# Designing a minibinder for Mini-circle protein

An aspartate stands out at this site on Mini-circle protein, a target from the Terrabacteria group: it is a charged residue on a helix, close to a leucine, a valine and a glycine-rich loop. The starting minibinder, 68 residues long, meets it with a tyrosine.

Target sequence: MSDFPDGTADELELHLRWLAFLRGAVLRKAAGITDEQSRWRPDGKLLPLIGLVNHLTNVERRWIDGGMLGGPAGKSEDEYTPGPELTIDAACTAYRERAAVTDAAVRELHDLTTPCRWGDNTDLRFVLLHLINETARHAGHADAVRELLDGTTGE

Starting binder: SDDEFSEEDVYKAVENSLNGLIEEEESLSRKIEAAKKAGDPKALKELQDAREAVTNLMRIYEKVLAKR

Predicted structure:
Amino acid sequence: MSDFPDGTADELELHLRWLAFLRGAVLRKAAGITDEQSRWRPDGKLLPLIGLVNHLTNVERRWIDGGMLGGPAGKSEDEYTPGPELTIDAACTAYRERAAVTDAAVRELHDLTTPCRWGDNTDLRFVLLHLINETARHAGHADAVRELLDGTTGE
Amino acid sequence: SDDEFSEEDVYKAVENSLNGLIEEEESLSRKIEAAKKAGDPKALKELQDAREAVTNLMRIYEKVLAKR
């Protein structure tokens, strides 16, 4: 398993490669578990694996569709603890689909200086760094939860 | 190993997103007509702004699909 993505001189594509690499780390930790395991919360304090996947899906939707494209930006109070109808397989499929939509939208915008509608002096570069930061932090959470669950280590 | 998402899978994901936005636009249009009949100008403006946001997003995804 590589510790980082391949580099490129294309800055926009470099951001997307880092984001894709980190999404992969999250998805690998959500793979091969049951729905019950995906909802388990270590000591009732850490977030469940399905919640991390669902949260990251919604973070990408809000910042890209809402922040960059002016679309709907609603937040869900339950995104970390989604209702029992959502399975881990469905959550991971939705995350992969969201990732594809995010990357297509980013490539359509292509200009890293495209203004974001949220905050002062924010743009597509800012948003991509925020998504990278969010995904990296939650990949670390997923690593910890998965290790506590069944001893699985590595990224 | 990592999942591979084909070019066709990307277009299907974008198409699914667009279909959801179309349904949302239709729902907002019905709510806009109700707000007009109710004579609630604050609600009407909020709904019109929301529909514009959805329509703007639809245009972007339509441009992506046009490259298919």

Every structure and outcome here comes from computer prediction, with nothing measured in the laboratory. Each step alters the template, meaning the best design so far. Substitutions always refer to the binder.

## Step 1: Ser17Gln and Glu24Phe

In binder helix 1, Ser17 grazes the target's Val101, while Glu24 has no steady partner. What happens when they become glutamine and phenylalanine?

Prediction: The modelled interaction gets much weaker. The variant cannot be placed reliably, and neither substitution can be singled out.

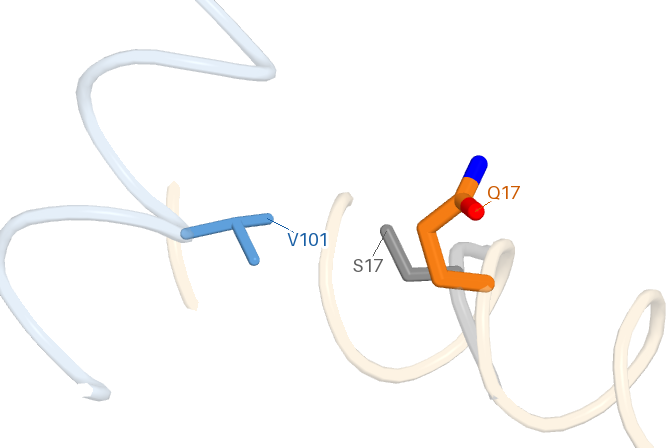
Ser17Gln near target Val101, overlaid on the template's pose, with the old side chain gray, the new one orange and target residues blue. Each close-up shows one of several predicted models, with close polar atoms joined by dashes; the discussion ignores those that don't recur across predictions.

## Step 2: Phe5Ile

Phe5, in the binder's N-terminal loop, rests against target Arg96, Glu97 and Ala100. How does isoleucine compare?

Prediction: Predicted affinity is about the same, and the template stays. Ile5 only brushes Ala100, so the ring's wider contacts seem dispensable here.

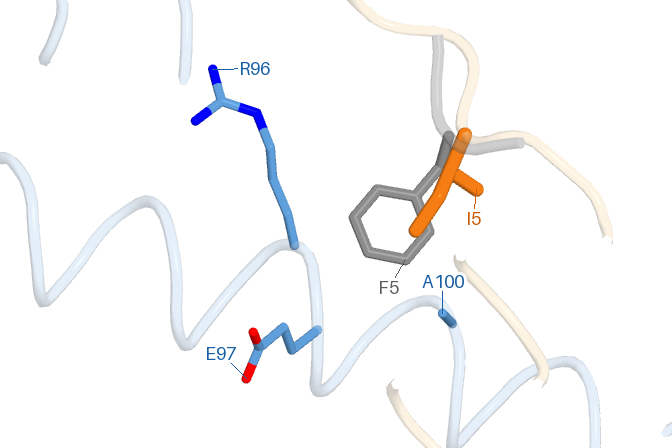
Phe5Ile with target Arg96, Glu97 and Ala100.

## Step 3: Leu57Phe

Leu57, in binder helix 2, nestles against target Asp65, Leu69 and Gly71. What does an aromatic ring do there?

Prediction: This is a poorer predicted binder, with no dependable pose. A rigid ring may fit this spot less well than leucine's branched chain.

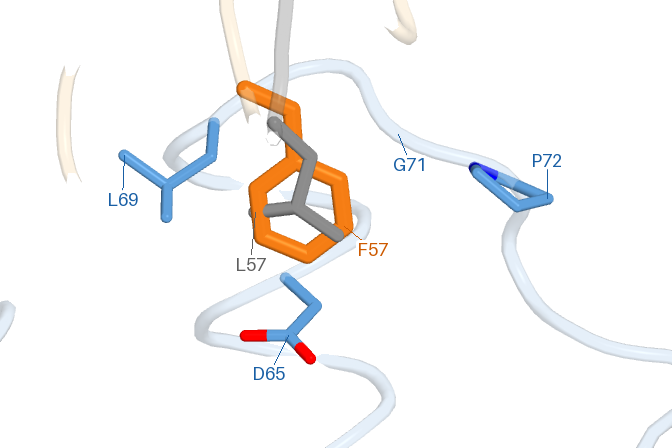
Leu57Phe with target Asp65, Leu69, Gly71 and Pro72.

## Step 4: Val54Tyr and Lys63Val

In binder helix 2, Val54 touches target Pro72, and Lys63 forms a salt bridge with target Glu108. How does the pair of substitutions fare?

Prediction: Predicted affinity is far lower, and the pose is uncertain. Crowding at Pro72 or loss of the charge pair could contribute, but the two are not separated.

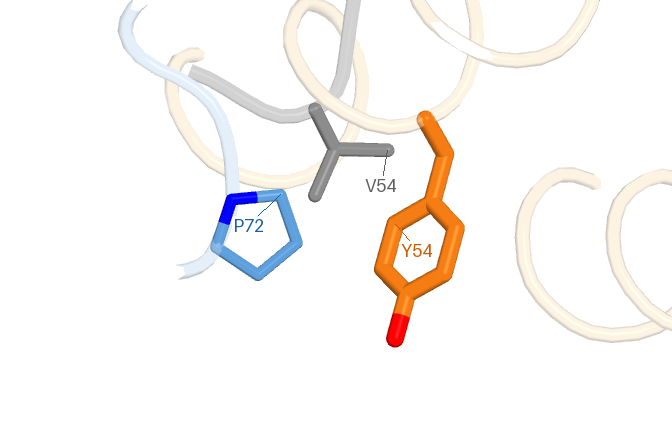
Val54Tyr with target Pro72.

## Step 5: Asp3Phe

Asp3, in the binder's N-terminal loop, makes a salt bridge with target Arg96. What follows from trading its charge for a ring?

Prediction: The modelled interaction gets stronger, and the Phe3 design becomes the template. The ring reaches target Ala20, Arg23, Gly24, Leu27, Arg96 and Ala99, while binder Tyr61 gains packing against Asp65 and Ala105. Covering more nonpolar surface probably outweighs the lost salt bridge and some contacts given up by binder Phe5 and Val10.

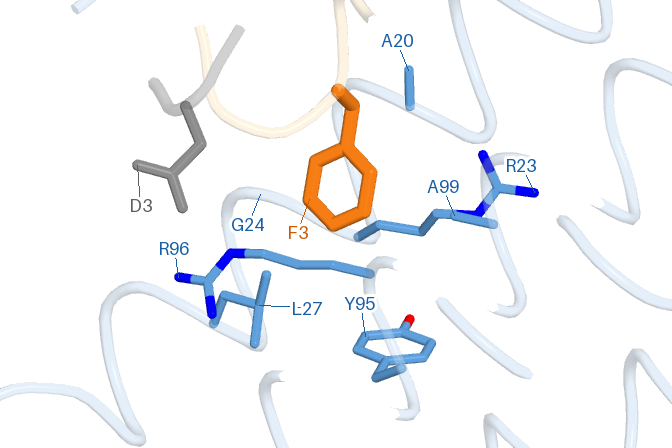
Asp3Phe with target Ala20, Arg23, Gly24, Leu27, Arg96 and Ala99.

## Step 6: Ala53Gly

Ala53, in binder helix 2, lies against Gly71 in the target's loop. Does its methyl group matter?

Prediction: Predicted affinity is lower. Gly53 only skims target Leu69, Gly70 and Gly71, and binder Phe3 loses Ala20 and Gly24. Glycine may cost both packing and helix stability in this template.

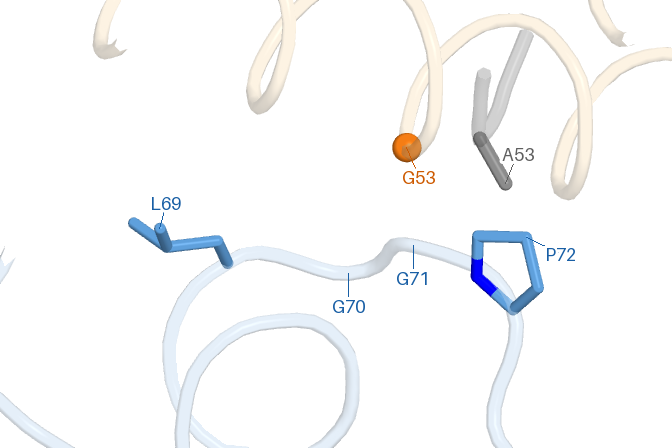
Ala53Gly with target Leu69, Gly70, Gly71 and Pro72.

## Step 7: Val10Ile

Val10, in binder helix 1, makes slight contact with target Ala100 and Ala104. What does one more carbon do?

Prediction: The modelled interaction is essentially unchanged, so Val10 stays. Isoleucine touches the same alanines just as lightly, apparently adding little buried surface.

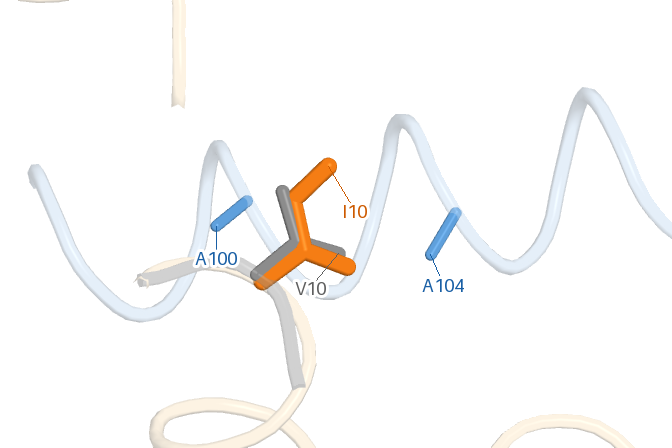
Val10Ile with target Ala100 and Ala104.

## Step 8: Ser17Gly

Binder Ser17 still only grazes target Val101. What if its side chain is removed?

Prediction: The variant is a poorer predicted binder. Gly17 has no steady contact, and binder Tyr61 loses Ala105, although binder Asn16 gains a hydrogen bond to Glu97. A more flexible helix is one plausible cause.

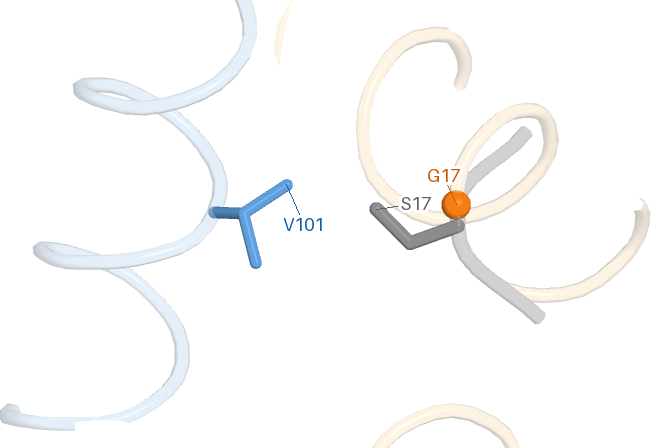
Ser17Gly with target Val101.

## Step 9: Leu57Tyr

Binder Leu57 contacts target Asp65, Leu69 and Gly71. How does a ring carrying a hydroxyl perform?

Prediction: Predicted affinity is much lower. Tyr57 keeps those partners, adds Pro72 and hydrogen-bonds to Asp65, so the contacts do not explain the drop. Together with Leu57Phe, the result suggests that aromatic bulk suits this position badly.

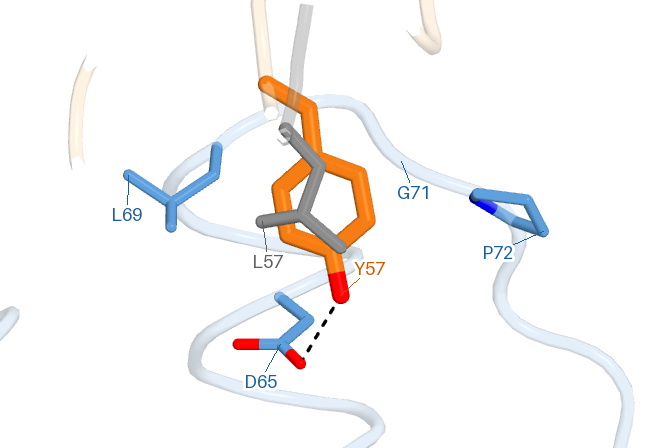
Leu57Tyr with target Asp65, Leu69, Gly71 and Pro72.

## Step 10: Val14Trp

Val14, in binder helix 1, sits against target Val101. What is the effect of the largest side chain?

Prediction: The modelled interaction gets far weaker. The binder shifts, and Trp14 meets Glu97 instead, through packing and a backbone hydrogen bond. Binder Phe3 loses Ala20, Arg23 and Ala99. Tryptophan is probably too large for the space valine fills.

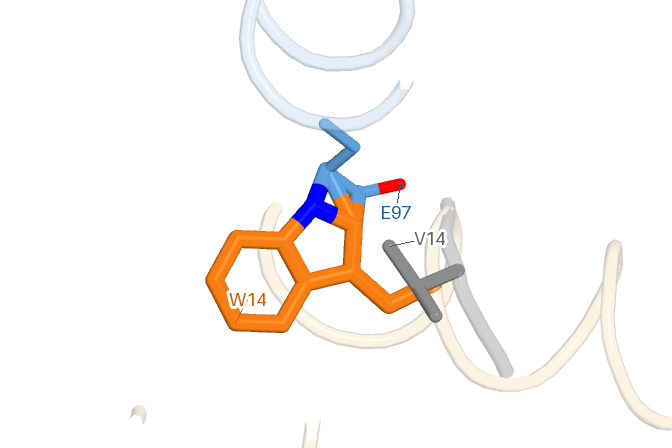
Val14Trp with target Glu97.

## Step 11: Leu21Gly

Leu21, in binder helix 1, has only glancing contact with target Pro72. What does glycine do in its place?

Prediction: This is a much poorer predicted binder. Gly21 has no steady partner, but so small a contact loss hardly accounts for the result. Leucine may support the binder's own fold.

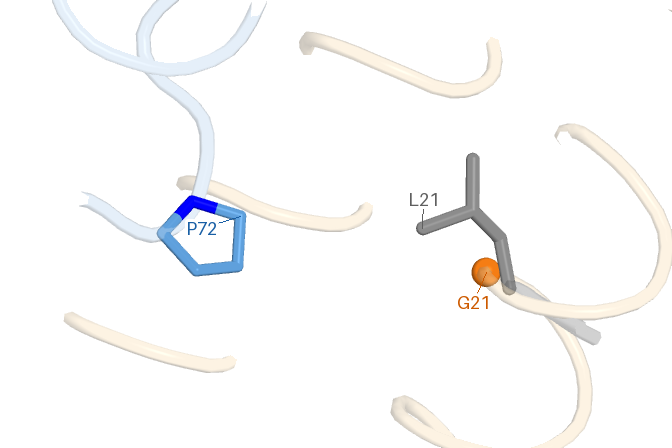
Leu21Gly with target Pro72.

## Step 12: Ser17Tyr

Binder Ser17 offers just its light touch on target Val101. How does tyrosine compare?

Prediction: Predicted affinity is higher, and Tyr17 joins the template. It lies against Val101 and Asp65 and hydrogen-bonds to Asp65, while binder Asn56 gains a hydrogen bond to the Gly70 backbone. Tyrosine seems to suit this mixed surface by covering the valine and reaching the carboxylate. Length alone may not suffice, though the glutamine of step 1 is never tested by itself.

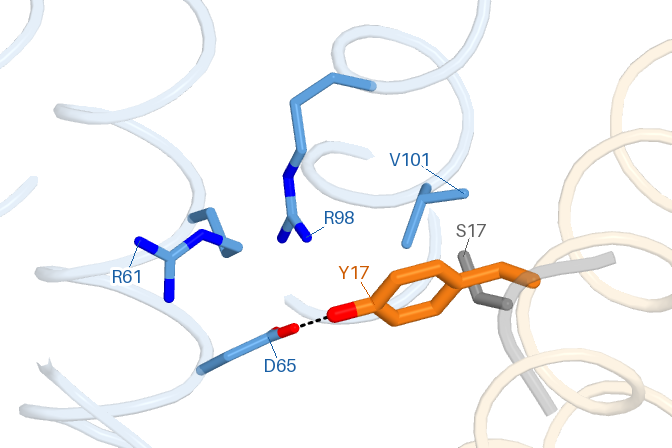
Ser17Tyr with target Arg61, Asp65, Arg98 and Val101.

## Step 13: Phe3His and Val10Leu

Binder Phe3 now covers target Ala20, Arg23, Gly24, Leu27 and Arg96, and Val10 brushes Ala100 and Ala104. What comes of changing both?

Prediction: Predicted affinity holds about level, and the template stays. His3 has no steady contact, while Leu10 settles against Ala104. The two effects could cancel, or both could be small.

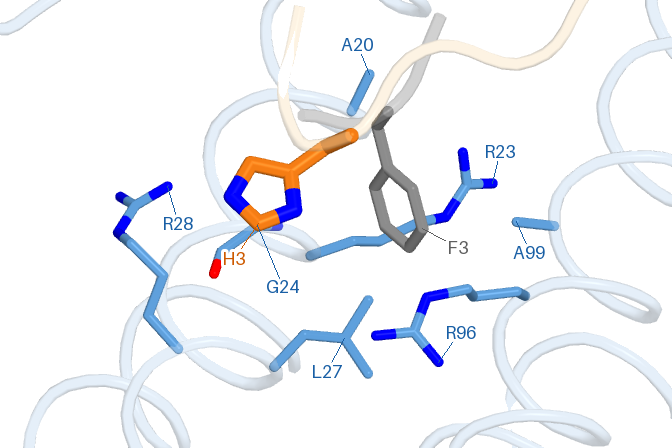
Phe3His with target Ala20, Arg23, Gly24, Leu27 and Arg96.

## Step 14: Phe3Asp

This substitution returns binder position 3 to aspartate, removing the ring from the patch around target Gly24, Leu27 and Arg96. What does that do in the Tyr17 template?

Prediction: The modelled interaction is about as strong as before, and Phe3 is kept. Asp3 finds no steady partner, but binder Phe5 regains Glu97 and Val10 regains Ala100. The ring's value evidently depends on context, perhaps mattering less once Tyr17 helps hold the binder.

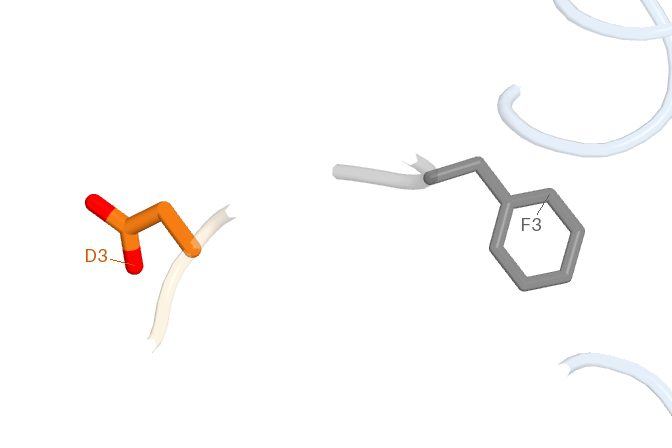
Phe3Asp, with no target residue close enough to be drawn.

## Step 15: Ala13Glu

Ala13, in binder helix 1, lightly touches target Glu97, Ala100 and Val101. How does a longer, acidic side chain fare?

Prediction: Predicted affinity is lower. The pose moves, with Glu13 contacting Ala94 and Glu97 and making a backbone hydrogen bond with the latter. Binder Phe3 loses Leu27, and Phe5 loses Arg96 and Ala100. Repulsion between the two glutamates may drive the shift.

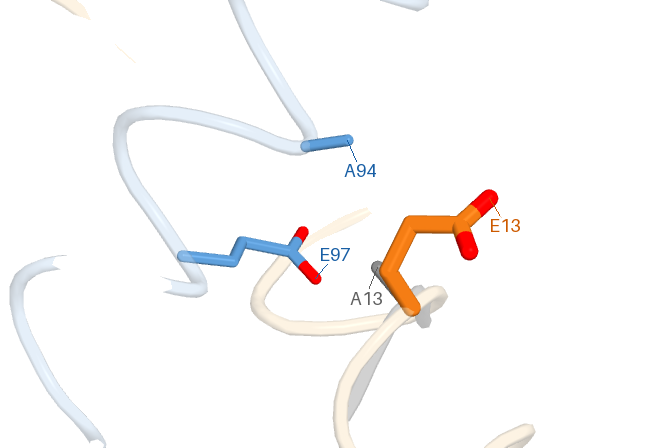
Ala13Glu with target Ala94 and Glu97.

## Step 16: Ala13Ile and Ala53Gly

Binder Ala13 skims target Glu97, Ala100 and Val101, while Ala53 rests against Gly71 and Pro72. What do isoleucine and glycine do together?

Prediction: The variant is a better predicted binder, and both substitutions enter the template. Ile13 presses against Glu97 and Ala100, while Gly53 only grazes the target loop. Binder Phe3 gains Arg28, though Val14 loses Val101. Added nonpolar packing at position 13 is a plausible reason, since Ala53Gly alone lowers predicted affinity in step 6. However, that is a different template, and Ile13 is not tested alone.

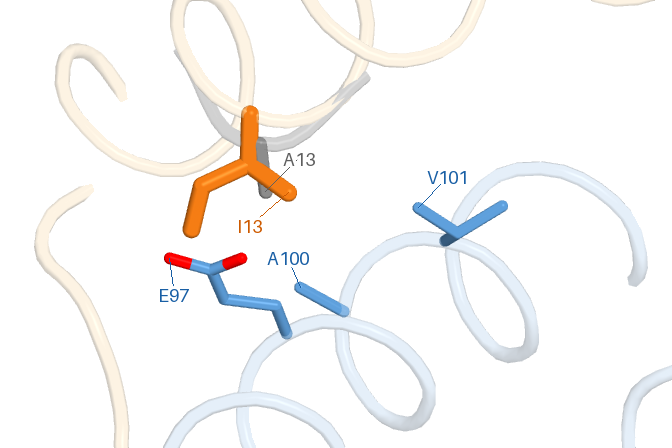
Ala13Ile with target Glu97, Ala100 and Val101.

## Step 17: Lys63Ile

Binder Lys63 lies against target Glu108, now without a salt bridge. Does its charge matter?

Prediction: Predicted affinity shows no real change, so Lys63 remains. Ile63 also touches Glu108, suggesting that a nonpolar side chain can serve here, perhaps because binder Lys67 supplies the charge pairing.

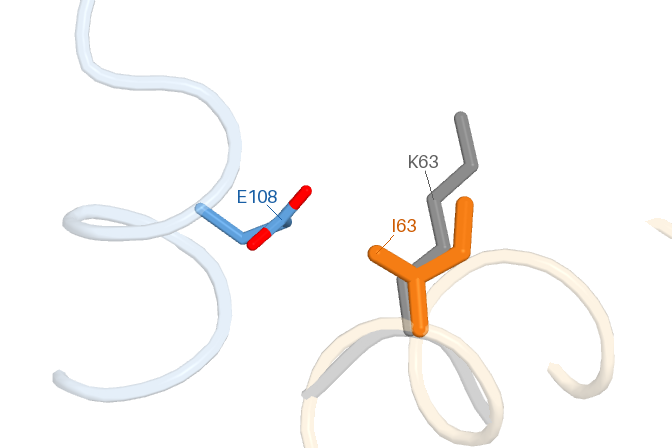
Lys63Ile with target Glu108.

## Step 18: Phe3Gly and Ile13Ser

Binder Phe3 contacts target Gly24, Leu27, Arg28 and Arg96, with a backbone hydrogen bond to Arg96. Ile13 meets Glu97 and Ala100. What happens when both shrink?

Prediction: The modelled interaction gets weaker, and the template stays. Gly3 has no steady contact, and Ser13 merely brushes Glu97, Ala100 and Val101. Lost packing is the likely cause. The tolerance of position 3 in steps 13 and 14 points toward Ile13, without isolating it.

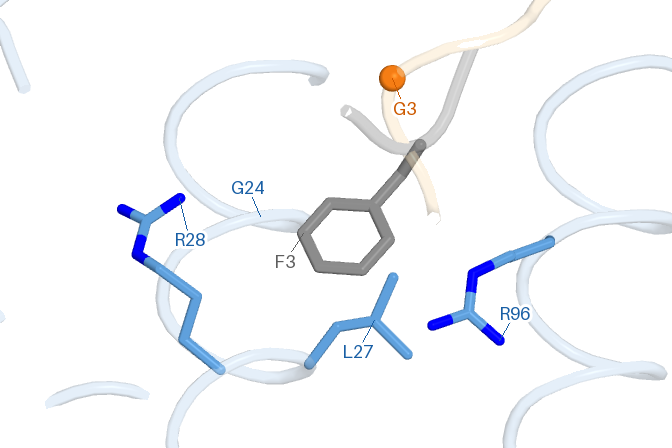
Phe3Gly with target Gly24, Leu27, Arg28 and Arg96.

## The resulting design

The best design comes from step 16 and carries Asp3Phe, Ala13Ile, Ser17Tyr and Ala53Gly. Its predicted affinity is far higher than that of the starting binder, and its interface is modelled with confidence.

Final binder: SDFEFSEEDVYKIVENYLNGLIEEEESLSRKIEAAKKAGDPKALKELQDAREGVTNLMRIYEKVLAKR

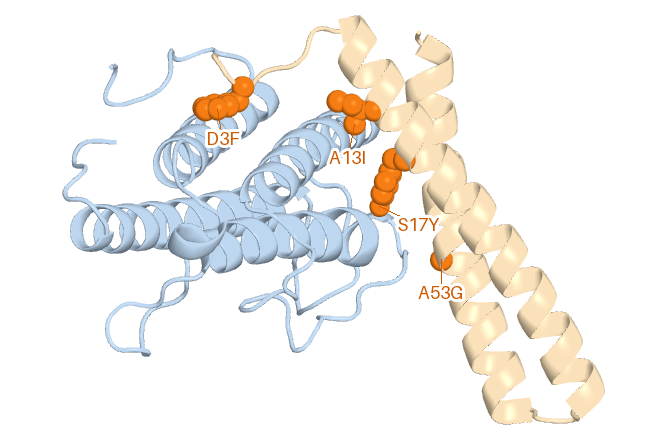
The whole final complex, with the target pale blue, the binder pale orange and side chains that differ from the start as orange spheres.

## What this target wants from a binder

The predictions favor tyrosines around target Asp65 and Val101. Binder Tyr17 and Tyr61 each contact both residues and hydrogen-bond to Asp65, and Tyr17 also bonds to Arg98. Tyr61 is never varied, so its role rests on contacts alone.

Beside them, the predictions favor moderately sized aliphatic side chains: Leu57 against target Leu69 and Gly71, and probably Ile13 against Glu97 and Ala100. Binder Val54 and Ile60 extend this packing to Pro72 and Leu69, while Val64 and Lys67 meet Glu108. Phe3 helps in one template but is replaceable in a later one, and positions 5, 10 and 63 accept the aliphatic replacements tried singly.

The predictions argue against aromatic rings at binder position 57, tryptophan at 14, glutamate at 13 and glycine at 17 or 21. Glycine at 53 is unfavorable on its own and is carried forward only alongside Ile13.